Residue replacements in a minibinder against 3-isopropylmalate dehydratase small subunit

The target was the small subunit of 3-isopropylmalate dehydratase from Staphylococcus aureus.

Target sequence: MAAIKPITTYKGKIVPLFNDNIDTDQIIPKVHLKRISKSGFGPFAFDEWRYLPDGSDNPDFNPNKPQYKGASILITGDNFGCGSSREHAAWALKDYGFHIIIAGSFSDIFYMNCTKNAMLPIVLEKSAREHLAQYVEIEVDYQIKLCHHQTRVSILKLMKLGRINL

Starting binder sequence: NPSEEAANIYLLETMTRLLNIALKFEKAVEKVKDEKLKEELIEKFSELLEEAQQAAAEKAEEMAQ

Co-folded model of the target and the binder:
């Protein structure tokens, strides 16, 4: 019989997208904002990077690559979600299938929009993100802390699974 | 396992809502000028936040069974 365990865990596949300053227009182009529903934005996520001009998948866009199929964890660069404060970007990423976004930093408003839409934003330094990107899947044990007047997601443990041989 | 998947989704959703609440608390408490009171409020909220996270984890564990 185990004692009460305050362990919160998520396990999922990773996709790296190491661009800095990925803005809300790049996440969800404004042409798609006419929709009333909060669902159905998934096909429009990263529209200009995801699709070639003929509408077929862009093979150079990491989320389209077979090794990253089914990823629920996005690992990305600094200042993710910069630009306008449109909540549609969070809706698009959530509907696309992401549950966790690991970035070097977030715009403040996008960070809040993640928390409103059941997407967990995690800040990690660059070397840690580059190391994680070598793996297919991670398991994250985490908690939320308020320390020194600052709220953060604190990582308790990271397990890395299935190293990619590059 | 569908019950484990549902539990994991519940836990993630609940934890992101707690994160949102904590961020709102942080903004509110920064307006408090009395530094002793501010520290007391942060300590009390931190205790409640720990309790809420523990309750969410326990509920998710029950759901997974």
């Amino acid at each position: 019989m185990a004692a009460i365990k305050p362990i919160t865990t998520y396990k999922g596949k990773i996709v790296p997208l190491f661009n800095d300053n990925i803005d809300t227009d790049q996440i969800i182009p404004k042409v798609h904002l006419k929709r009333i529903s909060k669902s159905g934005f998934g096909p429009f996520a990263f529209d200009e990077w995801r699709y070639l001009p003929d509408g077929s998948d862009n093979p150079d866009f990491n989320p389209n690559k077979p090794q990253y199929k089914g990823a629920s964890i996005l690992i990305t660069g600094d200042n993710f979600g910069c630009g306008s404060s449109r909540e549609h970007a969070a809706w698009a990423l959530k509907d696309y299938g992401f549950h966790i976004i690991i970035a070097g930093s977030f715009s403040d408003i996008f960070y809040m929009n993640c928390t409103k839409n059941a997407m967990l934003p995690i800040v990690l330094e660059k070397s840690a993100r580059e190391h994680l990107a070598q793996y297919v899947e991670i398991e994250v044990d985490y908690q939320i802390k308020l320390c020194h007047h600052q709220t953060r997601v604190s990582i308790l443990k990271l397990m890395k699974l299935g190293r990619i041989n590059l | 396992n569908p019950s484990e998947e549902a539990a994991n989704i519940y836990l993630l959703e609940t934890m992101t809502r707690l994160l949102n609440i904590a961020l709102k608390f942080e903004k509110a408490v920064e307006k408090v000028k009395d530094e002793k009171l501010k520290e007391e409020l942060i300590e009390k909220f931190s205790e409640l936040l720990e309790e809420a996270q523990q309750a969410a984890a326990e509920k998710a564990e029950e759901m997974a069974q």

All structures and rankings here were computed, and reflect predicted interface quality untested by experiment.

1. The first variant combined the binder replacements L19Y/L49R. L19, on the first helix, lay against target Y111, T115, P121, I144 and V153, and L49, on the second, against I144. The variant ranked far worse than the starting design, which remained the running best. Y19 reached target T151 but lost T115 and P121, while R49 gained a hydrogen bond to the target I144 backbone and binder Q53 lost its own. Tyrosine may have been too bulky for this largely nonpolar pocket.

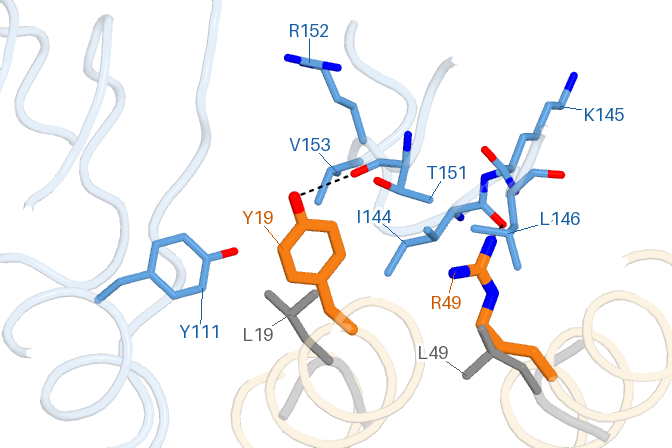
L19Y/L49R near target Y111, I144, T151 and V153, with old side chains gray, new ones orange and target residues blue. Here and below, any dashes link polar atoms that lie close in one sampled model; some don't hold up in repeat predictions, and the text doesn't count them.

2. In L12H/A22Y, the original L12 touched target Y10, H99 and L120, and A22 sat against target T151 with a backbone hydrogen bond. This pair ranked far worse, and the binder could not be placed reliably. Either a polar ring in a hydrophobic contact or a large ring at a close approach could have been responsible.

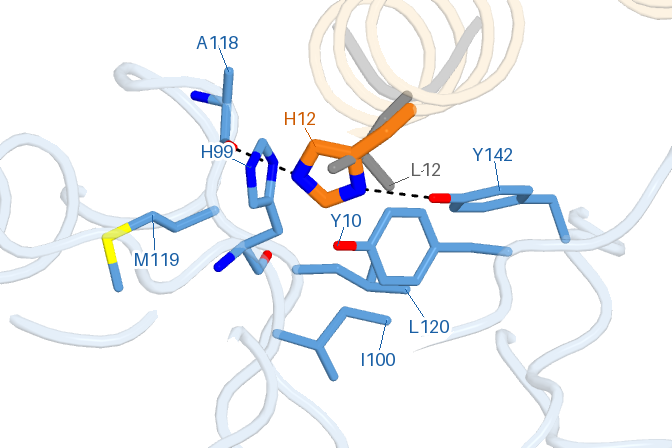
L12H among target Y10, H99, L120 and Y142.

3. L12D/M15H changed the same leucine along with M15, which rested on target T8, Y142 and I144. The result ranked far worse and gave no dependable binding geometry. Aspartate and histidine are costly to remove from water, so they probably substituted poorly for two hydrophobic side chains.

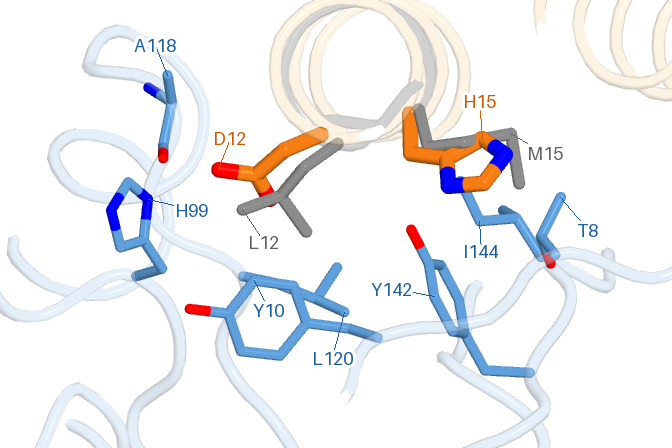
L12D/M15H laid onto the earlier design's pose, beside target T8, Y10, L120 and Y142.

4. L19R/K59E paired the leucine between target Y111, I144 and V153 with a second-helix lysine that had no consistent partner. It ranked far worse, with the binder's position left uncertain. A charge in the nonpolar pocket seemed the likelier cause, although it was not tested alone.

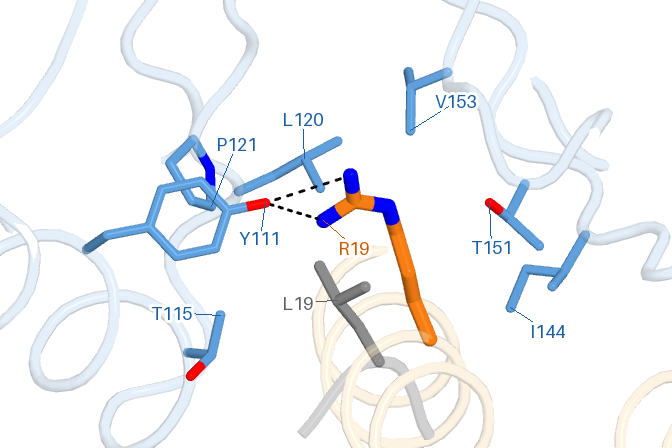
L19R with target Y111, T115, P121, I144 and V153.

5. Before L23F/I42A, binder L23 contacted target Y111, M112 and T151, and binder I42 contacted target L146 and H149. The variant ranked worse. F23 kept the leucine's partners, but A42 only grazed its own, and binder F45 lost target L146. Thinner hydrophobic cover over L146 plausibly contributed.

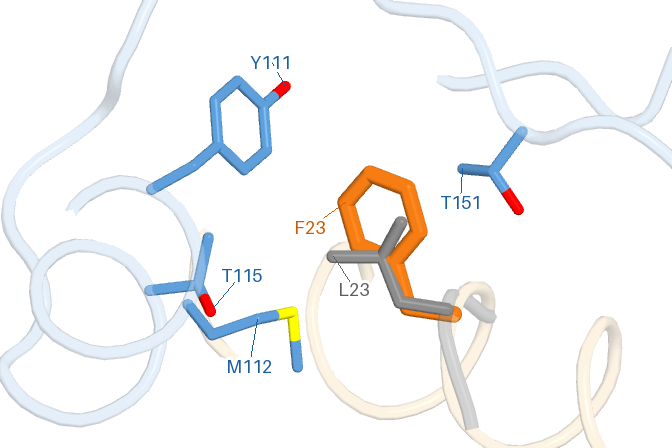
L23F beside target Y111, M112 and T151.

6. K24F/E26Y replaced a lysine lying on target M112 and a glutamate that touched target H149 and Q150 and hydrogen-bonded to T151. The ranking was far worse, and no trustworthy complex emerged. Tyrosine may have fitted badly against that polar stretch, though the effect of F24 could not be separated.

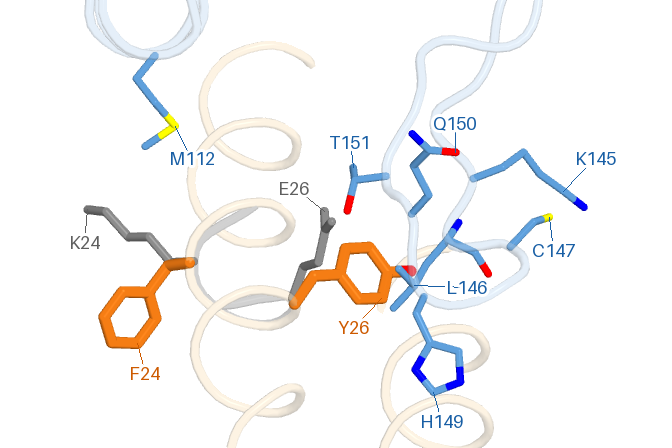
K24F/E26Y laid onto the earlier design's pose, with target M112, H149, Q150 and T151.

7. E50Q/E58Y altered two second-helix glutamates, neither in regular contact with the target. This variant ranked worse. Y58 reached target I4 and Q50 stayed free; elsewhere binder L12 and N20 gained contacts, while binder I42 lost target L146. These mixed changes did not explain the decline.

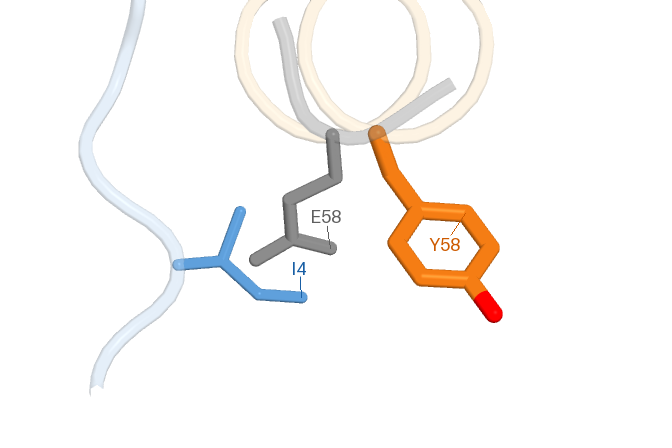
E58Y and target I4.

8. L12M/A57F exchanged the leucine on target Y10, H99 and L120 and an alanine that brushed target I7 and T8. It ranked far worse than the running best. F57 lay on target I7, but M12 retained only Y10. Hydrophobicity alone may therefore be insufficient at binder position 12, where leucine's branched shape seemed to matter.

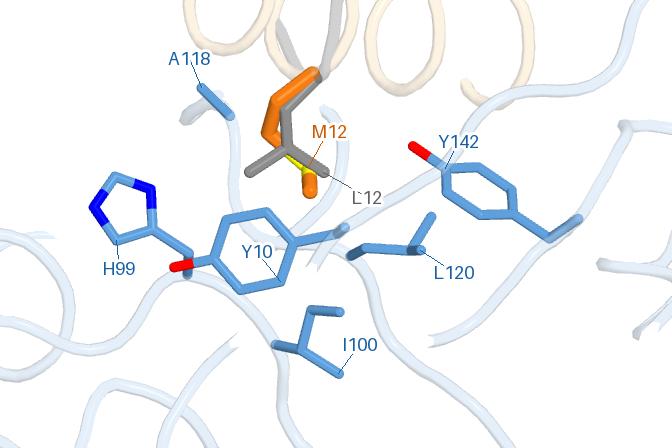
L12M with target Y10, H99, I100 and L120.

9. In L49Y/Q54F, the outgoing residues touched target I144 and P6, respectively. The ranking was essentially unchanged, and the pair was not kept. Both rings preserved those contacts, and Y49 hydrogen-bonded to the target Y142 backbone. The binder shifted, engaging target K116 and A118 through its R17 but losing contacts with target T8 and Y111, so gains and losses may have cancelled.

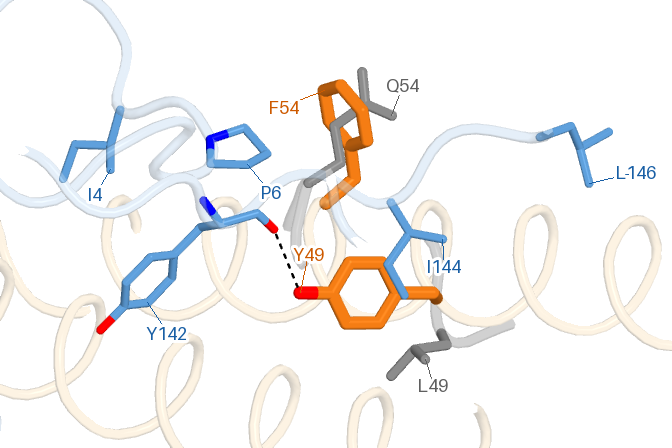
L49Y/Q54F near target P6, Y142 and I144.

10. L18A/L23F shortened a leucine that skimmed target I144 and enlarged the one on target Y111, M112 and T151. The variant ranked far worse and had no reliable placement. Both variants containing F23 had now declined, suggesting a preference for leucine, although neither isolated it.

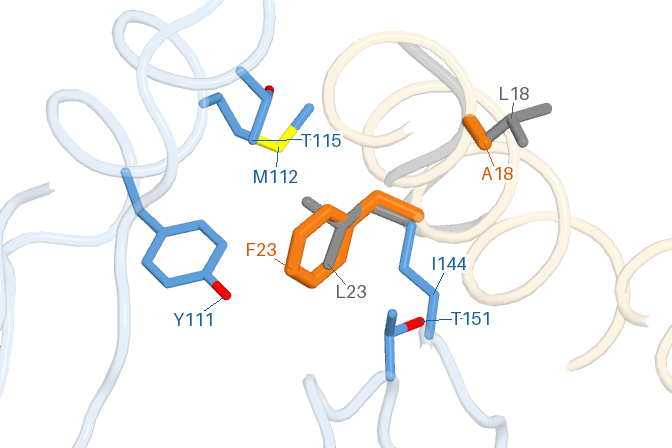
L18A/L23F with target Y111, M112, I144 and T151.

11. T16D/L49P involved the threonine seated on target A118, M119 and L120 and the leucine on target I144. It ranked far worse, leaving the complex poorly defined. Both replacements were plausible causes, since aspartate brings charge to a nonpolar surface and proline tends to break a helix.

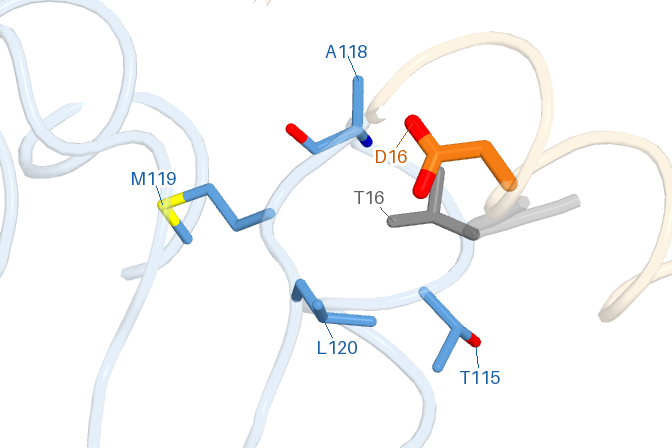
T16D laid onto the earlier design's pose, beside target A118, M119 and L120.

12. L18Q/L19Y changed adjacent leucines, one at the edge of target I144 and the other in the pocket between target Y111, I144 and V153. Together they ranked worse. Q18 remained marginal, but the binder moved, placing Y19 against target L120, Y142, I144 and I155 and breaking the hydrogen bond from binder N20 to target T115. The ring apparently did not settle easily where leucine had been.

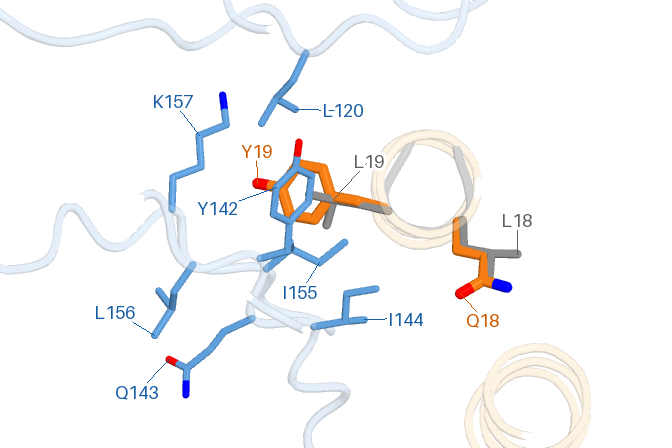
L18Q/L19Y with the old binder laid onto the new pose, near target L120, Y142, I144 and I155.

13. L19Y/E50D combined the same pocket replacement with a shorter acid at a position lacking a stable contact. This too ranked worse. D50 remained unengaged, while Y19 hydrogen-bonded to target Y111 but lost P121. Binder L23 lost target Y111, and binder R17 approached the like-charged target K94. The new hydrogen bond probably did not repay the disturbance around it.

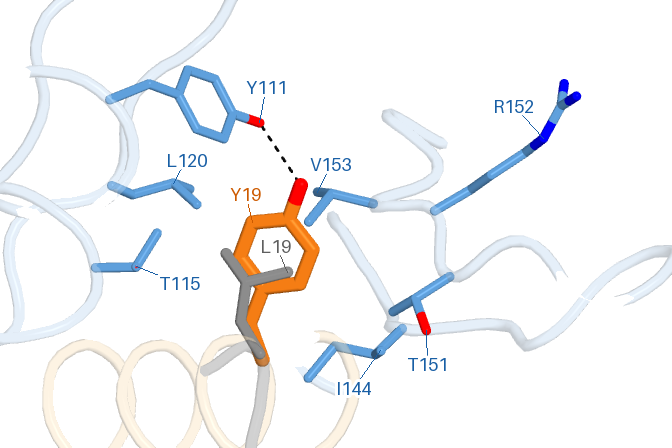
L19Y among target Y111, T115, I144, T151 and V153.

14. M15F/N20L replaced the methionine on target T8, Y142 and I144 and an asparagine hydrogen-bonded to target T115. The variant ranked worse. In a shifted arrangement, F15 met target P6, I7 and Y142, L20 met target T115 and L120, and binder L12 lost its contact with that target leucine. The rigid ring, the missing hydrogen bond, or both may have displaced the helix.

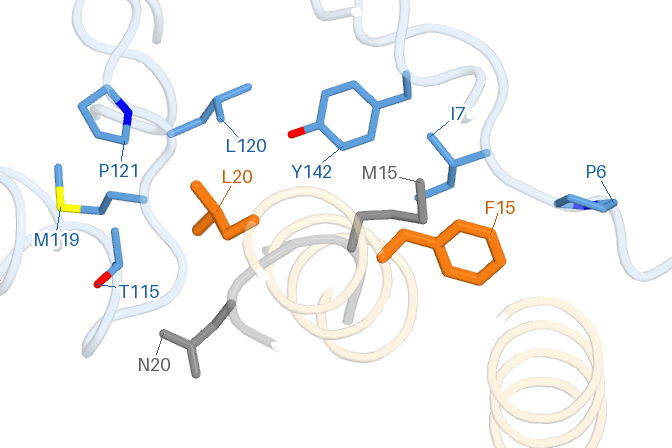
M15F/N20L with target P6, I7, T115, L120 and Y142.

15. For K24Y/S46V, the original lysine touched target M112 and the serine only just reached target L146. The pair ranked about level with the running best and was not retained. Y24 kept target M112, and V46 engaged L146 as binder I42 released it, which suggested an exchange of contacts with little net benefit.

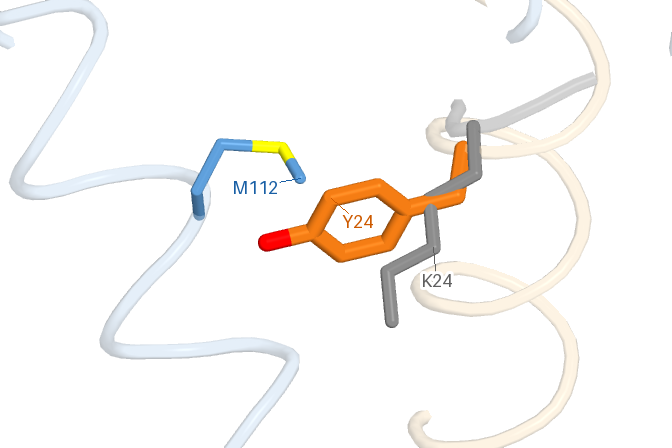
K24Y beside target M112.

16. M15Y/E30L removed the methionine contacting target T8, Y142 and I144 and a glutamate hydrogen-bonded to target H149. It ranked far worse, and the prediction did not settle on a binding mode. Leucine cannot make that side-chain bond, and the declines with histidine, phenylalanine and now tyrosine hinted that binder position 15 accommodates rings poorly.

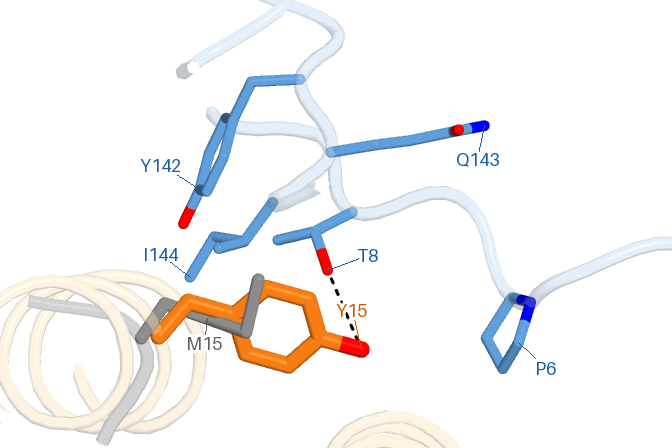
M15Y near target T8, Y142 and I144.

17. L12Q/E26Q put glutamine in place of the leucine on target Y10, H99 and L120 and the glutamate bonded to target T151. The outcome was a far worse ranking. The binder moved, Q12 lost target L120, Q26 bonded to the target V153 backbone, and binder L19 lost target Y111 and T115. As before, removing L12 may have loosened a hydrophobic anchor.

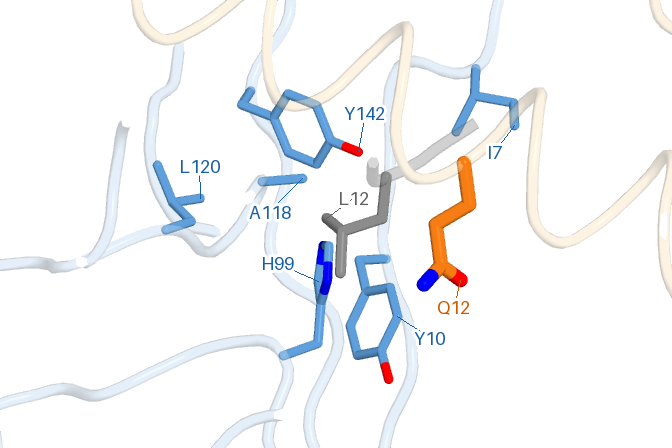
L12Q with target Y10, H99 and L120.

18. K24V/E26Q changed the lysine on target M112 and the glutamate against target H149, Q150 and T151. This variant ranked better and became the running best. V24 only brushed target M112, and Q26 had no persistent partner. Binder R17 and N20 gained target A118 and K116, respectively, while binder L19 lost target Y111 and P121 and binder A22 lost its bond to target T151. The contacts did not account for the improvement, but tolerance of Q26 here pointed to L12Q as the main liability in the preceding variant.

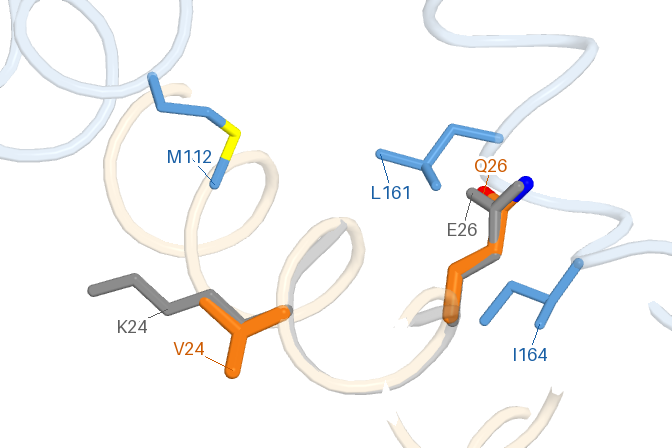
K24V/E26Q with the old binder laid onto the new pose, showing target M112, L161 and I164.

19. N20Y/A57E was built on the running best, now carrying K24V/E26Q. There, N20 hydrogen-bonded to target T115 and the M112 backbone and touched K116, while A57 grazed target I7. The variant ranked better and was carried forward. Y20 lay across target M112, T115 and K116 without those hydrogen bonds, and E57 only skimmed target K5, P6 and T8. A broad aromatic face on the target helix was the more evident explanation, but E57 may also have contributed.

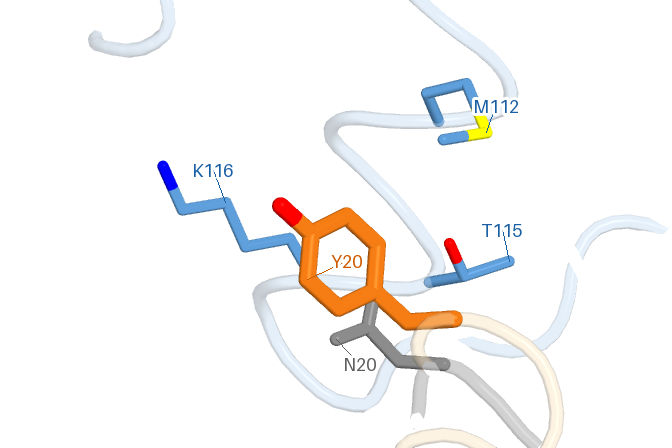
N20Y beside target M112, T115 and K116.

The best design overall carried N20Y/K24V/E26Q/A57E. It ranked far better than the starting design, and its interface was predicted with confidence.

Final binder sequence: NPSEEAANIYLLETMTRLLYIALVFQKAVEKVKDEKLKEELIEKFSELLEEAQQAAEEKAEEMAQ

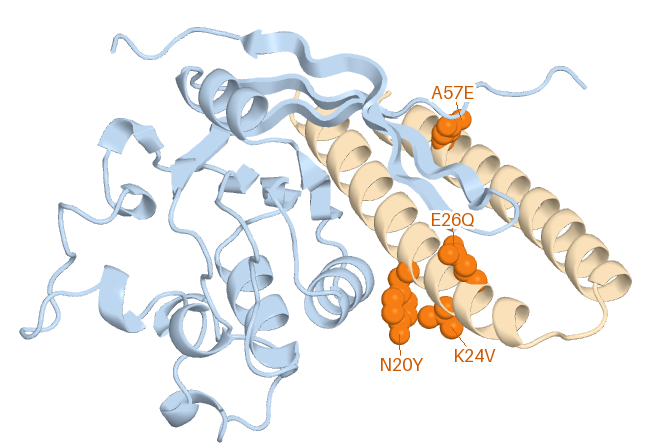
The final complex, with the target pale blue, the binder pale orange and side chains that differ from the start as orange spheres.

The predictions favored a binder whose first helix carries most of the interface on a largely aliphatic face. In the final model, binder L12 sat among target Y10, H99, I100, L120 and Y142, and binder M15 touched target Y142. The small, uncharged binder T16 fitted against target T115 and A118 to L120. Binder L19 met target T115, I144 and V153, and binder L23 met target Y111, M112 and T151. Every variant altering one of these five positions ranked worse or far worse, although replacements always came in pairs, so individual effects remain inferences.

Around this core, the predictions favored tyrosine at binder position 20, against the target helix, along with valine at 24, glutamate at 57 and a neutral hydrogen-bonding residue at 26. Although unengaged when first retained, Q26 bonded to target T151 and the backbones of H149 and T151 in the final model. Binder F25 and F45 covered target L146, binder E13 formed a salt bridge with target K94, and binder Q53 bonded to the target I144 backbone. On the binder, the rankings argued against replacing L12, even with methionine, against rings at 15, 19 or 23, and against charge at 12, 16 or 19. Proline within the second helix is probably best avoided as well.